# Reviewing minibinder substitutions against a Caulobacter Up-regulated in Daf-2 domain-containing protein

Target sequence: MAHILYAVANATGMSAYLDSIEHSEDDCAIAALGVTHTGGGDNNWIFLPDCSDSRYWADHHITIKADNGAWVVSFWVNDDEGQTLYWSDFNGYSTEHPVPESKDVTDCTLMIVLENGSPKVIWRPW

Starting binder: MSDDEIIKQFAKLLLIKQLRKQKEGKKSDVDDKGFSIFLKFIVKDFGPEILDELREEAKKALAQ

This is the structural model for those sequences.
């Protein structure tokens, strides 16, 4: 089952770059006050990679890095948990930030904000 | 600030950016599809009247 990310809104005030390990066609620059615009053709959405545990993470995640190096967010979904979205504030696997509201919701939008200099991910169903 | 307020503030800033481009006579070439998708999300999440409210707020901000 595909889990679709329709957009990432960058509310951090810093330009960034989205890097999709599994789907490099989704890679895109994100303006300091902007929203992702990815994909060829007529579609403008991002595939969320499925990662059930740390063994699969290296090949199954998305990372967004501020161009100035100030922050990083990584994210993926866990198909074994109803495609629950997880994120980390570093370039690595972590179970510290589940988004329980995302369970069994296949389509979503994300926003990245800074709180006290650290990234926070806001998830919303599409 | 709540997540709802953060999202609405971001949408207003995007609308200010769009209105500023229109005032300057620039062609829309960047973020138009992304802006459209995000604004559809805003309407879905907050109801159909939200864009009129945020557009009026954005216009007031540009008039200052």
């Amino acid at each position: 089952m595909a889990h679709i990310l329709y957009a990432v809104a960058n509310a951090t005030g810093m330009s960034a770059y989205l890097d999709s390990i599994e789907h490099s066609e989704d890679d895109c620059a994100i303006a300091a006050l902007g929203v992702t615009h990815t994909g060829g053709g007529d579609n403008n959405w991002i595939f969320l990679p499925d990662c059930s545990d740390s063994r699969y993470w290296a090949d199954h995640h998305i990372t967004i890095k501020a161009d100035n190096g100030a922050w990083v967010v990584s994210f993926w979904v866990n198909d074994d948990e109803g495609q629950t979205l997880y994120w980390s504030d570093f370039n690595g696997y972590s179970t510290e930030h589940p988004v329980p509201e995302s369970k069994d919701v296949t389509d979503c939008t994300l926003m990245i904000v800074l709180e006290n200099g650290s990234p926070k991910v806001i998830w919303r169903p599409w | 600030m709540s997540d709802d307020e953060i999202i609405k503030q971001f949408a207003k800033l995007l609308l200010i950016k769009q209105l500023r481009k229109q005032k300057e006579g620039k062609k829309s070439d960047v973020d138009d599809k992304g802006f459209s998708i995000f604004l559809k999300f805003i309407v879905k999440d907050f109801g159909p009247e939200i864009l009129d409210e945020l557009r009026e707020e954005a216009k007031k901000a540009l008039a200052q």

Nothing here has been tested at the bench: the structures and all effects on binding are a model's predictions.

## D3Y + F10D + F38T

This mutant is predicted to bind far worse than the starting design, and has no reliable placement on the target. In the starting binder, Phe10 on helix 1 and Phe38 on helix 2 share the target's Ala9, Val35 and Met111, while Asp3 pairs with target Lys120. Putting polar groups on that hydrophobic patch is a likely cause, though the substitutions cannot be separated.

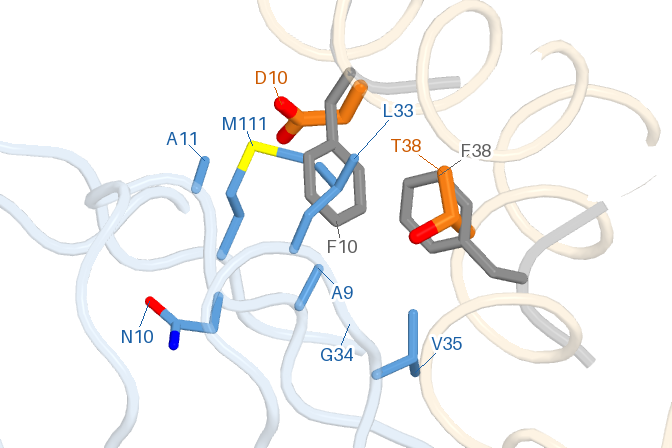
F10D and F38T, laid onto the earlier pose near target Ala9, Val35 and Met111, with old side chains gray, new ones orange and target residues blue. In every panel, a dashed line is a polar contact in that particular model; the text counts only contacts that most of the models share.

## L13P + K17E + F41N

The mutant comes out behind the starting design in the prediction. Binder Pro13 and Glu17 still touch target Leu33, but Lys17's hydrogen bond to its backbone is gone. Binder Asn41 hydrogen-bonds to target Thr109 and keeps Trp126, losing Arg124. Binder Phe10 also slips off target Ala9, Asn10 and Leu33, possibly because proline distorts helix 1.

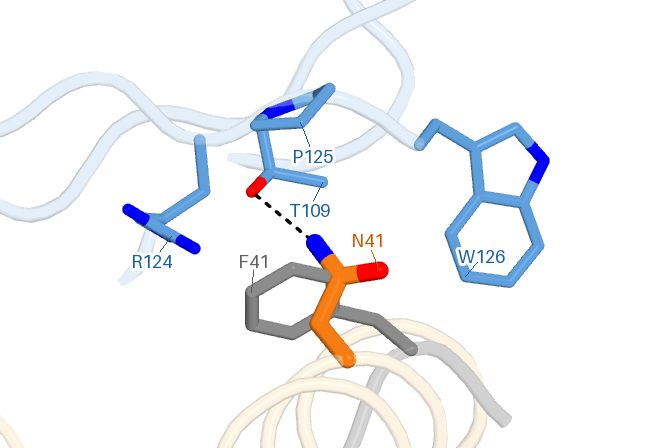
F41N beside target Thr109, Arg124 and Trp126.

## F38W

F38W outperforms the starting design in silico and becomes the running best. Binder Trp38 meets the same target residues as phenylalanine: Ala9, Val35 and Met111. With the partners unchanged, the larger ring probably covers this hydrophobic patch more fully.

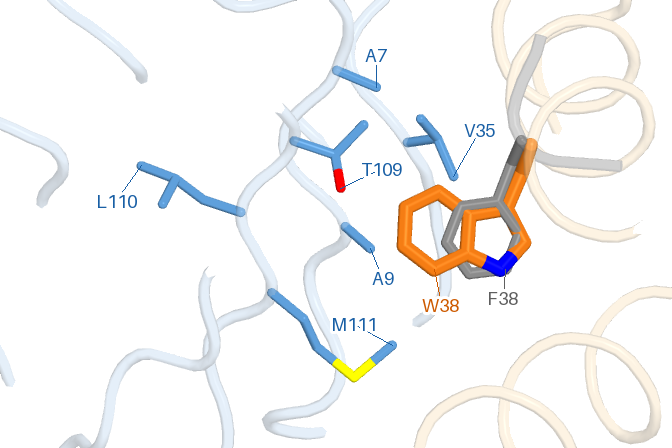
F38W with target Ala9, Val35 and Met111.

## F10W

F10W is predicted to bind far worse than the running best. Binder Trp10 retains target Ala9, Ala11, Leu33 and Met111 but loses Asn10 and Val35, and binder Leu13 leaves target Leu33. The site appears to fit phenylalanine closely, so a bulkier ring may unseat its neighbors.

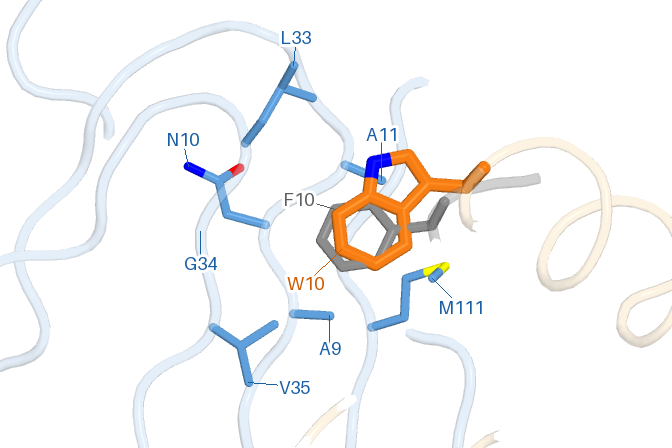
F10W among target Ala9, Asn10, Ala11, Leu33, Val35 and Met111.

## I37L

I37L is level with the running best by the score and is not kept. On binder helix 2, leucine rests against target Trp126 as isoleucine does, suggesting that branching matters little here.

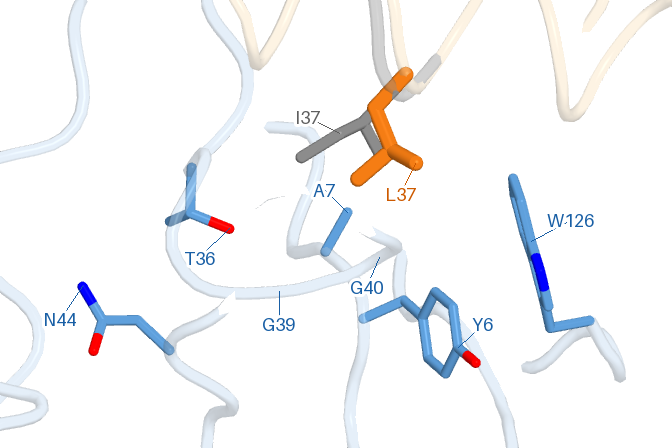
I37L near target Tyr6, Asn44 and Trp126.

## I37T

The prediction is about the same with I37T, so Ile37 stays. Binder Thr37 is smaller and more polar, yet still reaches target Trp126. A modest contact with that ring seems sufficient.

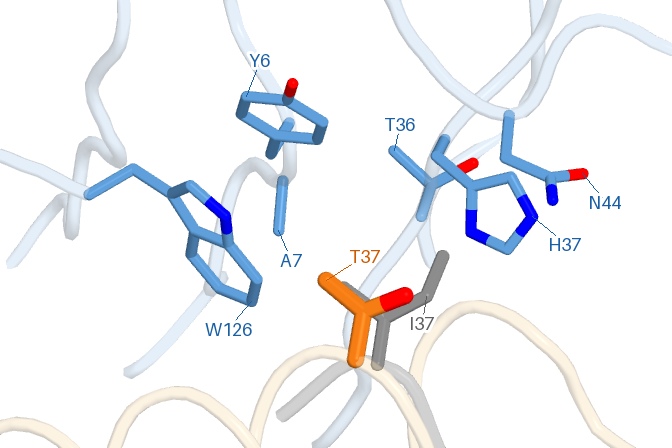
I37T near target His37, Asn44 and Trp126.

## I6V

I6V is expected to make little difference, and the running best stands. Valine preserves this helix 1 position's contact with target Ile122, so isoleucine's extra carbon apparently adds little.

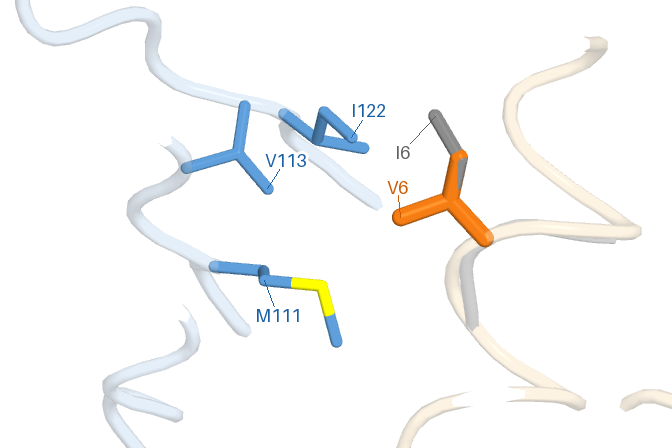
I6V beside target Met111, Val113 and Ile122.

## G34Y

G34Y roughly ties the running best in silico and is set aside. Binder Gly34, on helix 2, only grazes target Val35 and His37, whereas tyrosine lies against His37. Binder Ile6 gains target Val113 while binder Phe41 loses target Arg124, and these shifts may cancel.

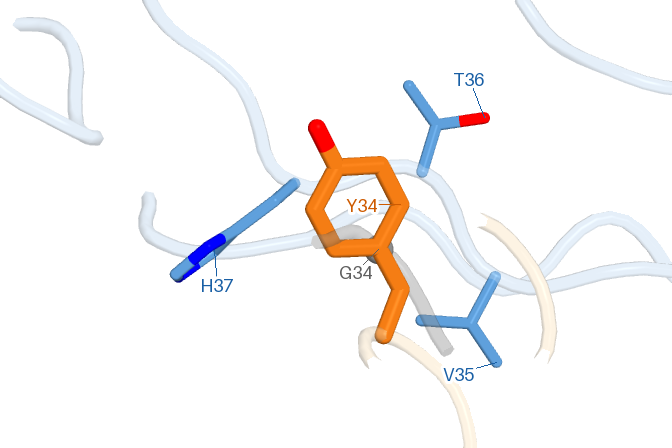
G34Y beside target Val35, Thr36 and His37.

## D31F

D31F comes out about even in the prediction and is not carried forward. Asp31, in the binder's loop, just skims target Val35, Thr36 and His37, and phenylalanine finds no lasting partner. A hydrophobic ring offers little without a surface to cover.

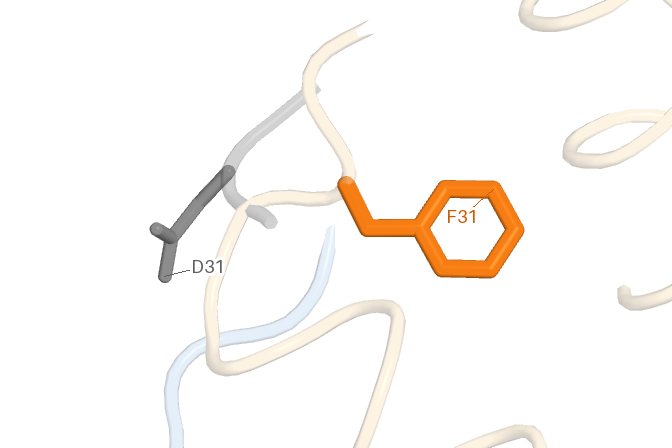
D31F, with the old binder laid onto the new pose and no target residue close enough to draw.

## D3Q + G34V + D45W

This mutant is far inferior to the running best by the score, and the model cannot place it with confidence. Beforehand, binder Asp3 touches target Ile122, binder Gly34 is marginal, and binder Asp45 forms a salt bridge with target Arg124. Removing the acids while adding bulk to helix 2 may be responsible, but no single substitution can be blamed.

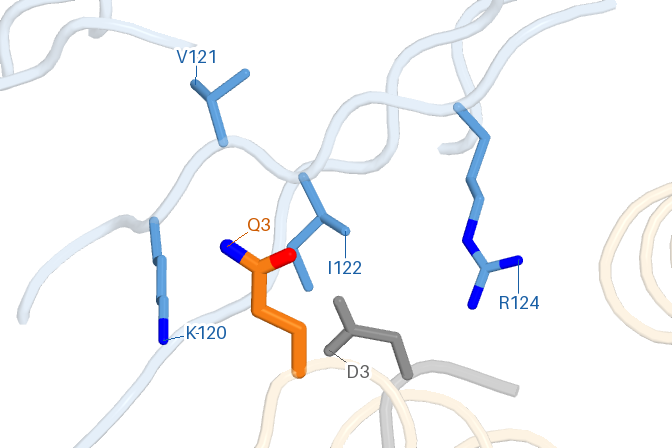
D3Q near target Lys120, Ile122 and Arg124.

## L13Y + G34E + K44R

The combination underperforms the running best in silico. Binder Tyr13 keeps target Leu33, binder Glu34 hydrogen-bonds to the backbone of target Val35, and binder Arg44 extends lysine's backbone bonding from target Trp126 to Pro125 as well. However, binder Phe10 loses target Val35 and binder Leu14 loses target Leu33. The added polar contacts may not repay the disturbed hydrophobic ones.

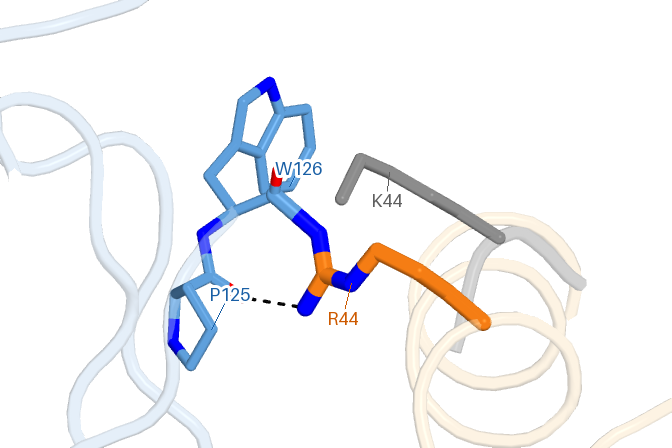
K44R with target Pro125 and Trp126.

## D31T + I37A + F41E

These substitutions together are expected to hurt binding relative to the running best. Binder Thr31 remains peripheral, and binder Ala37 no longer holds target Trp126. Binder Glu41 keeps Trp126 but gives up phenylalanine's contacts with target Thr109 and Arg124. Less nonpolar coverage around the target's C-terminus is a plausible explanation.

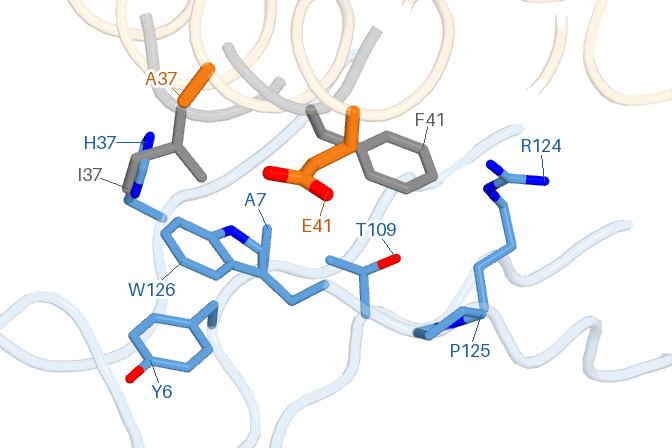
F41E and I37A near target Thr109, Arg124 and Trp126.

## K44L

K44L is predicted to bind about as well as the running best, which stays. Binder Leu44 still touches target Trp126 without lysine's hydrogen bond to its backbone, so that bond looks dispensable. Elsewhere, binder Phe41 gains target Tyr6 and Pro125, while binder Leu13 and Leu14 leave target Leu33.

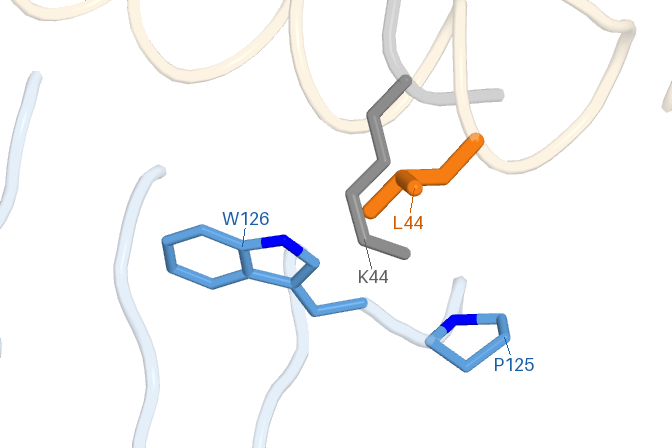
K44L with target Pro125 and Trp126.

## I6G + K33T + K44G

The mutant falls far behind the running best in the prediction, with no dependable binding geometry. It replaces binder side chains that meet the target at Ile122 (from Ile6), His37 and Asn44 (from Lys33), and Trp126 (from Lys44). Glycine removes contact surface and tends to destabilize helices, and either effect could contribute.

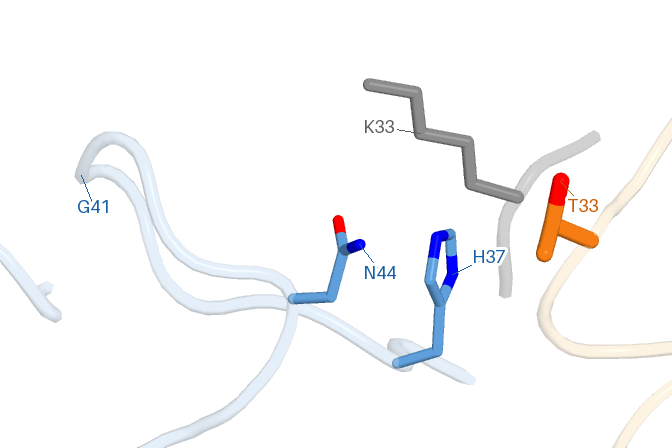
K33T near target His37, Gly41 and Asn44.

## D4N + I7L + K44S

This mutant is predicted to bind far worse than the running best. Binder Asn4 reduces a salt bridge with target Arg124 to a hydrogen bond, and binder Ser44 loses target Trp126. Binder Leu7 retains target Met111 and Arg124, though with a different shape. The lost charge pair and Trp126 contact are suspects, but neither is isolated.

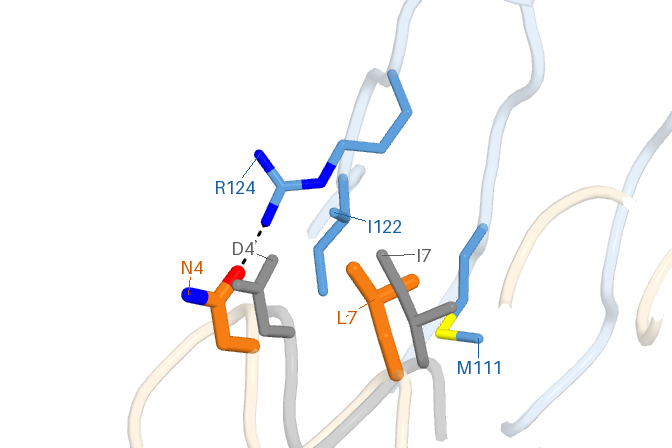
I7L and D4N beside target Met111, Ile122 and Arg124.

## I7Y

I7Y underperforms the running best by a wide margin in silico. Binder Tyr7 keeps target Met111 and Arg124 and adds Ile122, while binder Phe41 trades target Arg124 for Pro125. The contacts alone do not explain so large a drop; the ring may fit poorly where a compact aliphatic side chain sat.

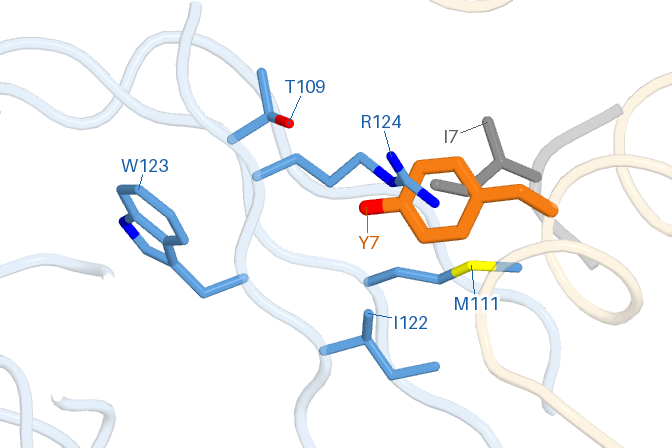
I7Y with target Met111, Ile122 and Arg124.

## I6K + D45N + F46Y

This mutant is superior by the score and becomes the running best, with all its substitutions joining F38W. Binder Lys6 still touches target Ile122 and adds a salt bridge to target Glu115, as suits a long nonpolar stem with a charged tip. Binder Asn45 exchanges the salt bridge with target Arg124 for a hydrogen bond to the backbone of target Pro125. Binder Tyr46, like phenylalanine, only brushes Arg124. The new charge pair is an attractive explanation, but credit belongs to the combination.

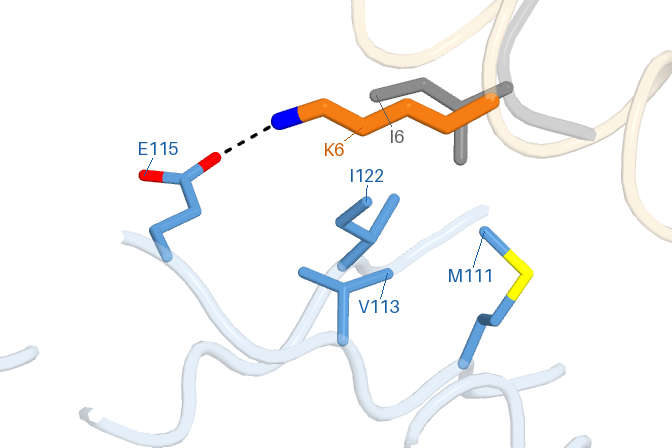
I6K beside target Val113, Glu115 and Ile122.

## G34A

G34A is expected to hurt binding, so the running best keeps glycine. Binder Ala34 gains contact with target Val35, while binder Phe10 loses target Gly34. The methyl group may nudge this target loop, but simple crowding is doubtful because tyrosine was tolerated here in the earlier background.

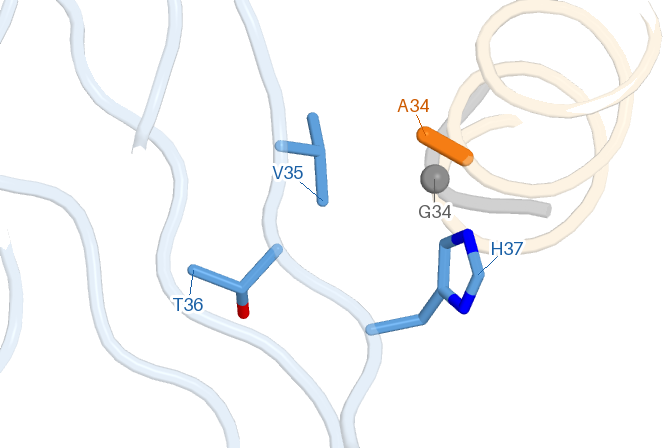
G34A beside target Val35, Thr36 and His37.

## The final design

The best design overall carries I6K + F38W + D45N + F46Y. It is predicted to bind far better than the starting design, with a confidently modelled interface.

Final binder: MSDDEKIKQFAKLLLIKQLRKQKEGKKSDVDDKGFSIWLKFIVKNYGPEILDELREEAKKALAQ

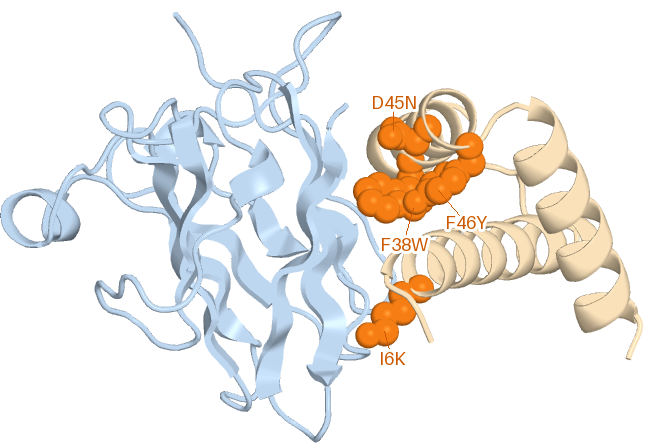
The final complex, with the target pale blue, the binder pale orange and side chains that differ from the start as orange spheres.

## What this target wants

The predictions favor a closely fitted hydrophobic center over the target's Ala9, Val35 and Met111. On the binder, that means tryptophan at 38, phenylalanine at 10 and isoleucine at 7. Extra size is expected to help at 38, whereas tryptophan at 10 or tyrosine at 7 is predicted to hurt badly.

Around that center, binder Leu13, Leu14 and Lys17 cover target Leu33, and binder Lys33 meets target His37 and the backbone of Gly39 and Gly41. Binder Phe41 spans target Thr109, Arg124 and Trp126, and both mutants that make it polar come out behind, albeit with other substitutions present. Binder positions 37 and 44 tolerate different side chains that still reach target Trp126.

Among polar contacts, the predictions favor keeping binder Asp4 opposite target Arg124, and combining binder Lys6 near target Glu115 with Asn45 and Tyr46. All of this evidence comes from grouped substitutions. Binder Asp3 lies near the like-charged target Glu115, and has not been varied alone.

The predictions give no reason to add bulk at binder position 31 or to replace Gly34. They also caution against combinations that put polar residues in the hydrophobic center, introduce proline or glycine into the helices, or gain peripheral hydrogen bonds while loosening Phe10.